# Shaping a minibinder for an Smr/MutS family protein

A phenylalanine sits beside a proline on a loop of the target, an Smr/MutS family protein from Oscillospiraceae, possibly one domain of it. A 75-residue helical minibinder is modelled against this site.

Target sequence: MAGCQIINIESGRPTVDVARARLNQSLRNAKSAGYTVAKVIHGYGSSGTGGAIKADVQRVLQQKRSAGQIKAYVKGEDFSPFDASARLIVERCPQMARDIDYNRQNHGVTIVLL

Starting binder: MDPVLLYYYRRLLRYRRELRRRGLGSRAGRRLYKMVRRMIELLEYTFARGRRLDRQEWRIFRDGYREFVRRFRRQ

Predicted complex (target, then binder):
Amino acid sequence: MAGCQIINIESGRPTVDVARARLNQSLRNAKSAGYTVAKVIHGYGSSGTGGAIKADVQRVLQQKRSAGQIKAYVKGEDFSPFDASARLIVERCPQMARDIDYNRQNHGVTIVLL
Amino acid sequence: MDPVLLYYYRRLLRYRRELRRRGLGSRAGRRLYKMVRRMIELLEYTFARGRRLDRQEWRIFRDGYREFVRRFRRQ
Repeated sequence: MAGCQIINIESGRPTVDVARARLNQSLRNAKSAGYTVAKVIHGYGSSGTGGAIKADVQRVLQQKRSAGQIKAYVKGEDFSPFDASARLIVERCPQMARDIDYNRQNHGVTIVLL
Repeated sequence: MDPVLLYYYRRLLRYRRELRRRGLGSRAGRRLYKMVRRMIELLEYTFARGRRLDRQEWRIFRDGYREFVRRFRRQ
């Protein structure tokens, strides 16, 4: 069983709609390929485009979680033992406790349990 | 059962009770309440699973506890 798939949706400074299409396709591909976890790189910051992509990712992931399409997700800034979704992610994929972003408050990523 | 973790657990419950008593009207108070709640949740998760914090988790918890106490004292 594969561990974590890295999914970069901000590359090339896309529109929010393009980034969303990349997110949806890449999550389907990662799940189909048997990955347990996906790390979505979406960026952040004061620029409208960076923050807008992050906000849309959160909205989309919430919808997917509610629909049962993903099991959990956690913002990079909350990816630590103090977060319930982070604990579930590490329980299902223990290598994530050794991930470079673990407990680092990386605002530019979101970790998804597929 | 880890008696060191129980010591911290009882202290965190006391801090949470005090923060509720003071009221959560300020941003600083709400931030402190979130910090204490997250620490309590980690310990309750650990107890429910019959395990101890591993070395990494313990280091992270202790750093979080120290930061919480430091901020709490400024209030």

Every structure and outcome here is computed, and no affinity is measured.

The target's Phe82 meets binder residues Arg38, Met39 and Leu42 on helix 2 and Ile60 on helix 3. Binder Tyr45 and Arg49 reach the target's helical Arg87 and Glu91, while binder Gln56 meets Ala97 and Tyr102. Each mutant changes the binder and is compared with the reference, the best design so far.

## 1. A28E

Is binding preserved in the A28E mutant?

Result: Yes, predicted binding is essentially unchanged. Neither alanine nor glutamate at this helix 2 position makes steady contact with the target, which probably explains the tolerance. The reference stays.

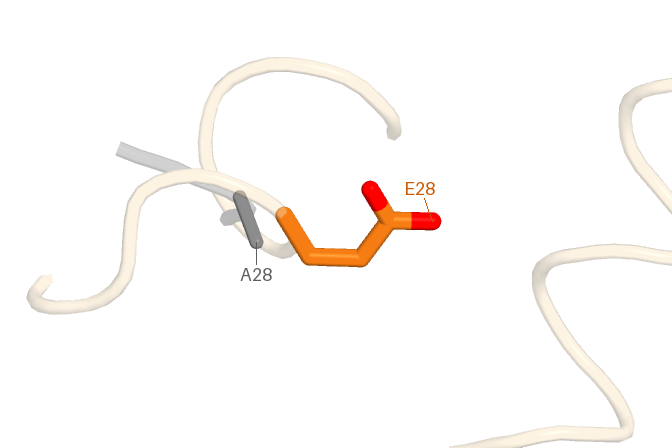
A28E, with the old side chain gray and the new one orange; target residues, blue in these close-ups, are too distant to be drawn. Throughout, dashed lines are the polar contacts of just the one model drawn; the text follows the consensus of the predictions, so the two can differ.

## 2. I60E

Suppose we swap in I60E. Is that an upgrade?

Result: No, a large predicted downgrade. Binder Ile60 packs against the target's Pro81, Phe82 and Asn103, whereas the mutant finds no reliable pose. A charge is probably costly against the two nonpolar rings.

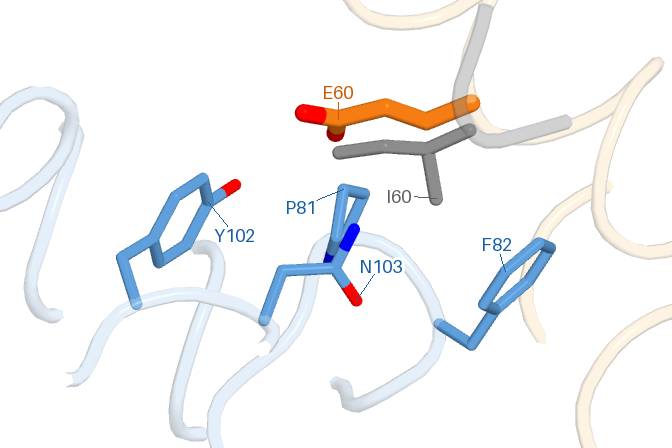
I60E beside target Pro81, Phe82, Tyr102 and Asn103.

## 3. Y45L

Is Y45L worth making?

Result: Probably not; predicted binding falls sharply. Binder Tyr45 lies against target Arg87, and with leucine the placement becomes uncertain. Aromatic faces pair well with arginine's flat, charged end, so hydrophobicity alone may be insufficient.

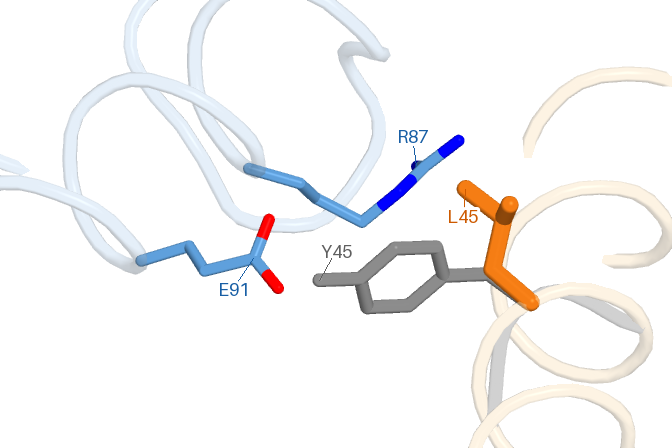
Y45L laid onto the reference pose, near target Arg87 and Glu91.

## 4. Y45N

Does binding survive Y45N?

Result: It is predicted to be greatly reduced. Short, polar asparagine replaces the ring against target Arg87, and no dependable complex emerges. The missing ring is again a plausible cause.

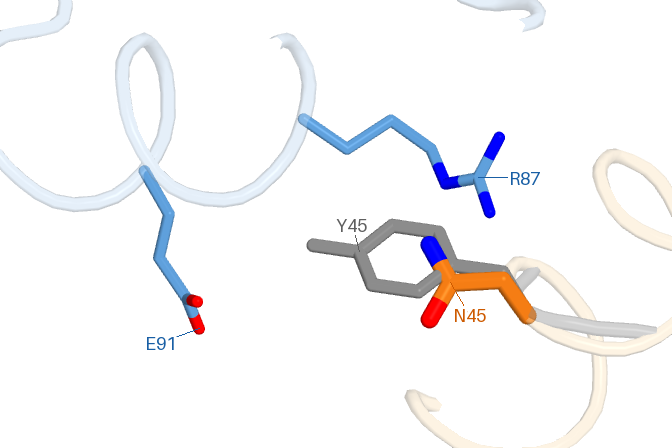
Y45N laid onto the reference pose, near target Arg87 and Glu91.

## 5. E41K + F61M

Would E41K + F61M be an upgrade?

Result: No, the model gives a steep downgrade. On helix 2, Lys41 grazes target Arg87 as glutamate did. On helix 3, Met61 packs against target Phe82, which Phe61 only brushed, and binder Arg38 gains a salt bridge to target Asp78. These gains do not explain the loss, though lysine might repel Arg87.

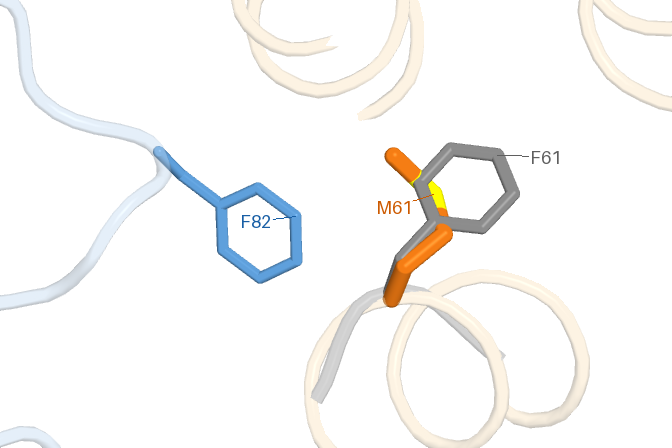
F61M beside target Phe82.

## 6. R38E + I60V

What about R38E + I60V: is it worth it?

Result: Probably not; a large loss is predicted. Both positions keep their partners, including target Phe82, but binder Gln56 loses its hydrogen bond to the target's Ala97 backbone. Valine may fill its space less well, or glutamate may repel target Asp78; the pair cannot separate these effects.

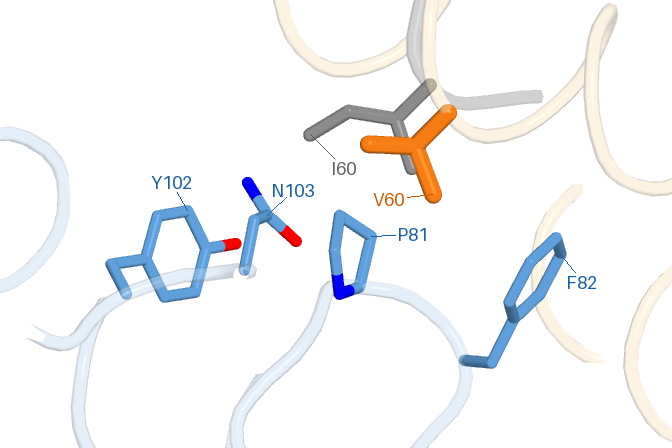
I60V beside target Pro81, Phe82, Tyr102 and Asn103.

## 7. I60Y

Is binding preserved with I60Y?

Result: No, it drops heavily in the prediction. The model cannot settle on a pose once tyrosine replaces isoleucine against target Pro81, Phe82 and Asn103. The ring may be too bulky for this space.

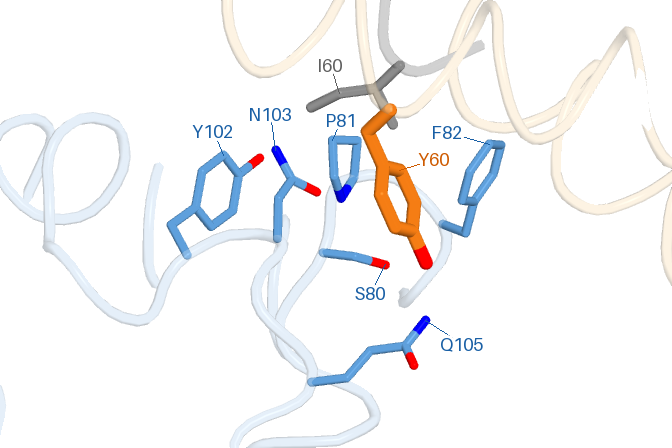
I60Y amid target Ser80, Pro81, Phe82, Tyr102, Asn103 and Gln105.

## 8. R38E + Y45I

Suppose we try R38E + Y45I. Is that a step up?

Result: No, a big predicted step down. The old side chains rest on target Phe82 and Arg87, respectively; the mutant has no trustworthy pose. This fits a need for a ring at 45, although Glu38 may contribute.

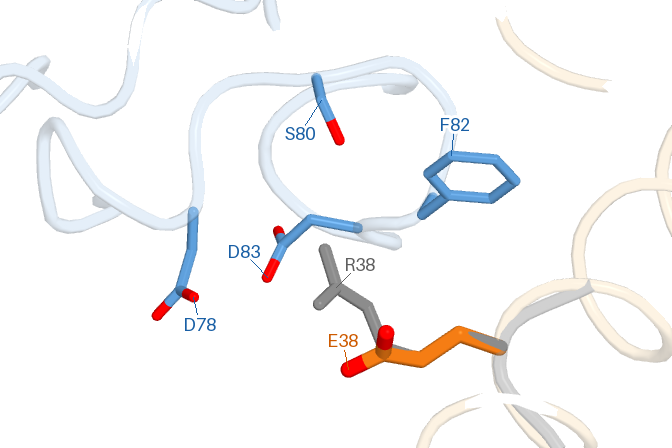
R38E laid onto the reference pose, near target Asp78, Phe82 and Asp83.

## 9. E41Y + I60F

Is E41Y + I60F worthwhile?

Result: Probably not; much weaker binding is expected. Binder Glu41 only skims target Arg87, while Ile60 nestles against the Pro81–Phe82 loop. With both aromatic, docking is uncertain. Crowding at 60 would match I60Y, but neither mutation is isolated.

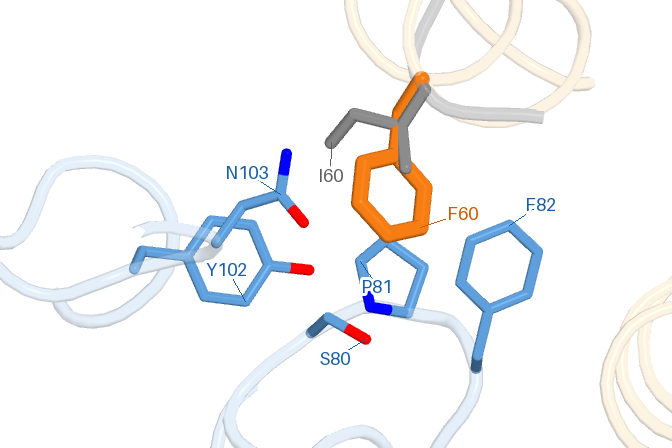
I60F laid onto the reference pose, near target Pro81, Phe82, Tyr102 and Asn103.

## 10. Y45W + D54T

Is binding preserved with Y45W + D54T?

Result: Preserved and improved, by prediction. Trp45 keeps tyrosine's contact with target Arg87 and also reaches Glu91. Binder loop position 54 makes no steady target contact before or after. The broader ring is the likelier cause, though it is not tested alone. Both mutations enter the reference.

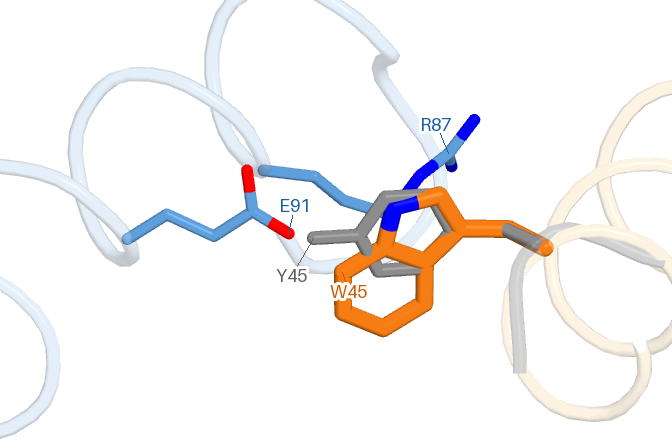
Y45W beside target Arg87 and Glu91.

## 11. M39Y + W45Q

Would swapping in M39Y + W45Q be an upgrade?

Result: No, a severe computed downgrade. Binder Met39 contacts target Phe82, and Trp45 covers Arg87 and Glu91; the mutant cannot be placed reliably. Glutamine removes the ring at 45, and tyrosine may fit worse than flexible methionine.

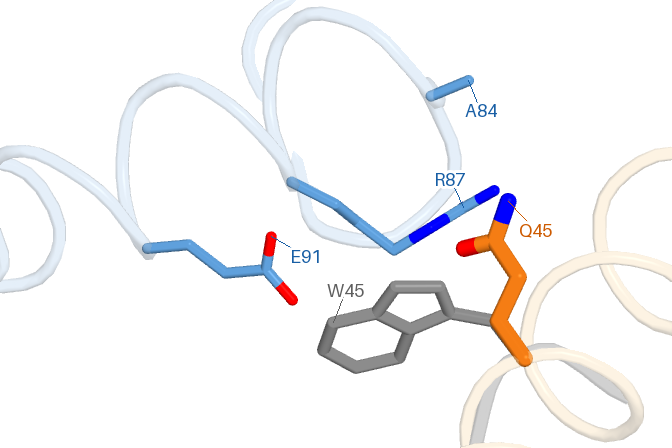
W45Q laid onto the reference pose, near target Ala84, Arg87 and Glu91.

## 12. R38G

Is R38G worth a try?

Result: Probably, yes; a gain in binding is predicted. In the reference, Arg38 packs against target Phe82 and hydrogen-bonds to its backbone. Glycine hardly reaches it, but binder Lys34 gains a salt bridge to target Asp78. Removing the side chain may let helix 2 settle more favorably. This mutant becomes the reference.

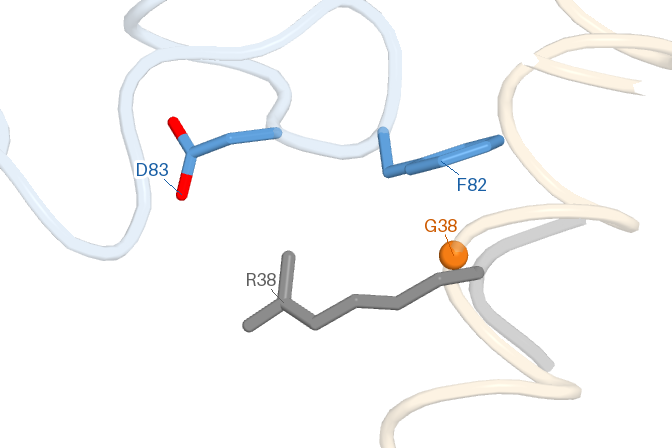
R38G beside target Phe82 and Asp83.

## 13. G38R + G64L

Does binding hold up with G38R + G64L?

Result: No, it is predicted to fall steeply. Both binder glycines only brush target Phe82. Arg38 and, on helix 3, Leu64 now press against it, and Arg38 pairs with target Asp78. However, binder Lys34 loses that aspartate and Met39 loses Phe82. The added bulk may displace the helices.

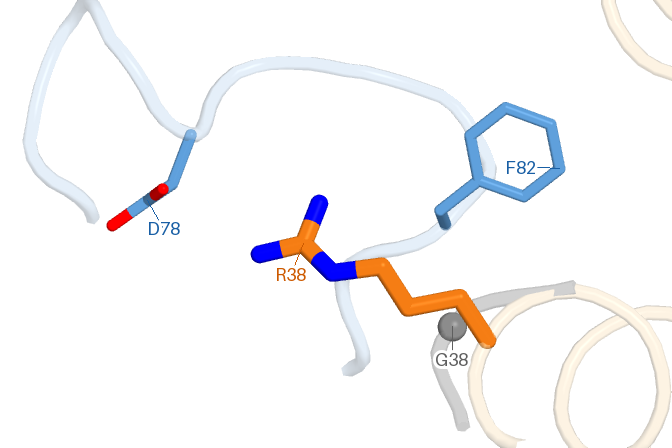
G38R beside target Asp78 and Phe82.

## 14. G38T + Q56I

Suppose we introduce G38T + Q56I. Is that an upgrade?

Result: No, a major predicted downgrade. Thr38 adds contact with target Phe82, but binder Lys34 loses its bridge to Asp78. Gln56 hydrogen-bonds to the target's Ala97 backbone and leans on Tyr102; isoleucine, lacking a polar tip, only skims them and Arg98. Either mutation could be responsible.

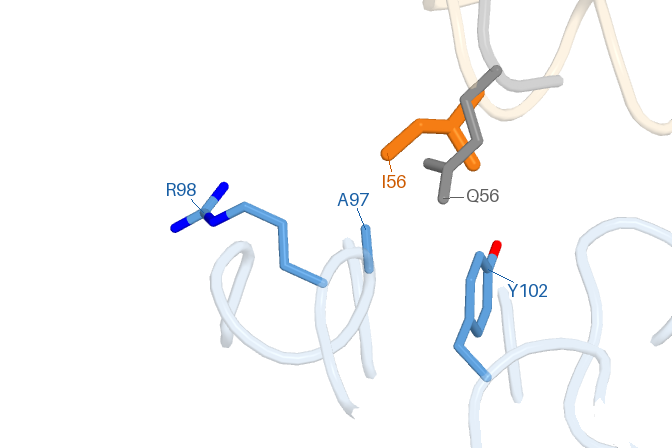
Q56I beside target Ala97, Arg98 and Tyr102.

## 15. G38V + R49K

Is there a case for G38V + R49K?

Result: Probably not; predicted binding is far weaker. Lys49 retains arginine's salt bridge to target Glu91. Val38 packs against target Phe82, and binder Lys34 again loses Asp78. That recurring loss suggests position 38, without clearing the lysine substitution.

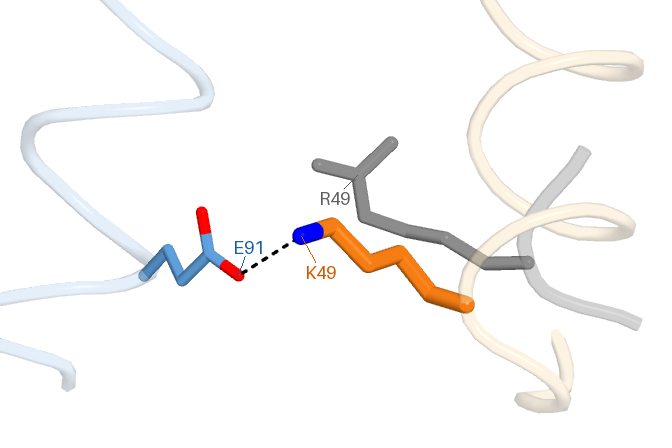
R49K beside target Glu91.

## 16. G38P + L42F

Is binding preserved with G38P + L42F?

Result: No, the model has it reduced. Pro38 contacts target Phe82, and Phe42 adds Arg87 to leucine's partners, Pro81 and Phe82. Yet binder Lys34 loses target Asp78, and binder Glu57 loses Pro81. Extra bulk, or proline's distortion of the helix, may shift the fit.

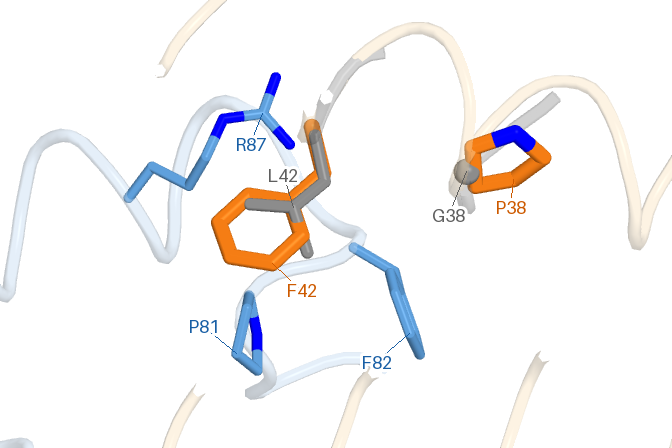
G38P + L42F beside target Pro81, Phe82 and Arg87.

## 17. E41W

Would E41W be an upgrade?

Result: No, a predicted downgrade. Binder Glu41 lightly touches target Phe82 and Arg87, while tryptophan grazes only Arg87. Such faint contacts explain little, though glutamate's negative charge may suit the nearby arginine.

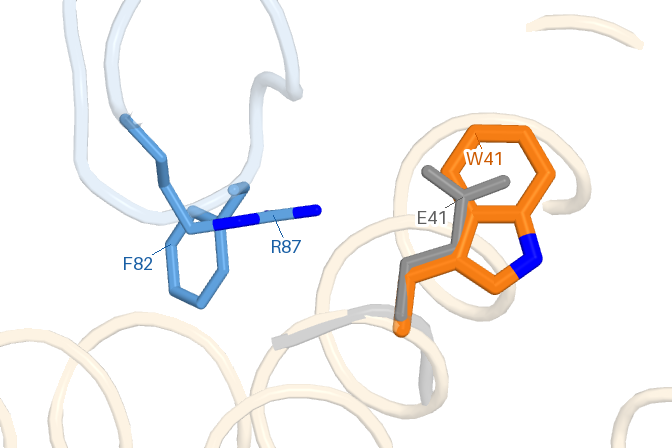
E41W beside target Phe82 and Arg87.

## 18. L42P + E57Q

Is L42P + E57Q worth making?

Result: Probably not; a large drop is predicted. Binder Leu42 sits against target Pro81 and Phe82, and Glu57 on helix 3 against Pro81. The mutant yields no convincing pose. Proline probably disrupts helix 2, although E57Q is not tested separately.

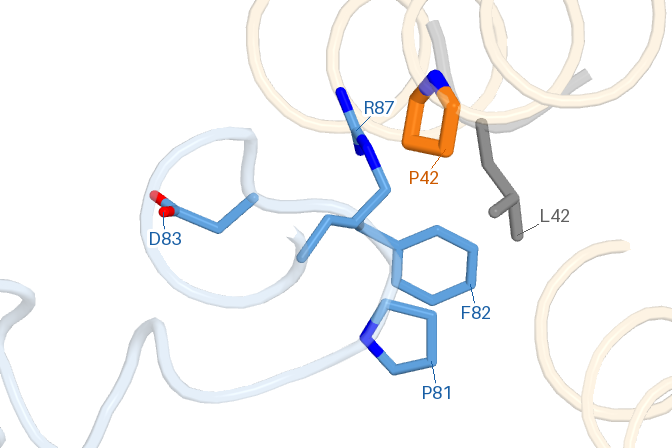
L42P laid onto the reference pose, near target Pro81, Phe82, Asp83 and Arg87.

## What this target wants

The best design is mutant 12, carrying R38G + Y45W + D54T. Its predicted binding is far better than the starting binder's, and its interface is modelled with confidence.

Final binder: MDPVLLYYYRRLLRYRRELRRRGLGSRAGRRLYKMVRGMIELLEWTFARGRRLTRQEWRIFRDGYREFVRRFRRQ

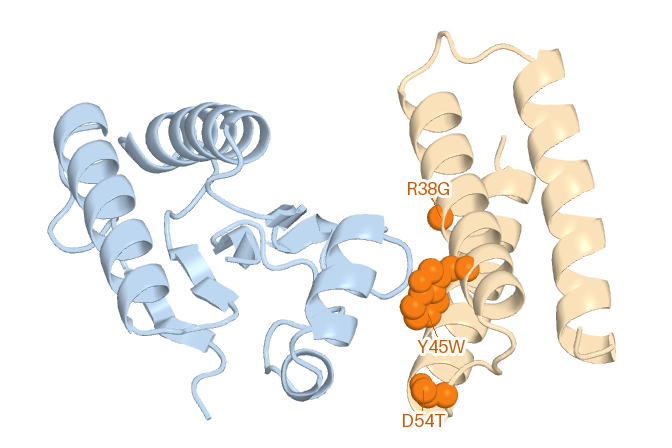
The final complex, with the target pale blue, the binder pale orange and side chains that differ from the start as orange spheres.

The predictions favor nonpolar, moderately sized side chains around target Phe82: binder Met39, Leu42 and Ile60, with the last two and Glu57 also meeting Pro81. They favor an aromatic at binder position 45 against target Arg87, with tryptophan in the best design, and glycine at 38.

Polar contacts complete the modelled interface. Binder Lys34 and Arg49 supply positive charges for target Asp78 and Glu91, while binder Gln56 offers a hydrogen-bond donor to the Ala97 backbone.

The predictions argue against a charge or an aromatic ring at 60, a nonaromatic residue at 45, and tryptophan at 41. Mostly from paired mutations, they also discourage proline in helix 2 and extra bulk at 38 or 64, even when it adds contact with target Phe82.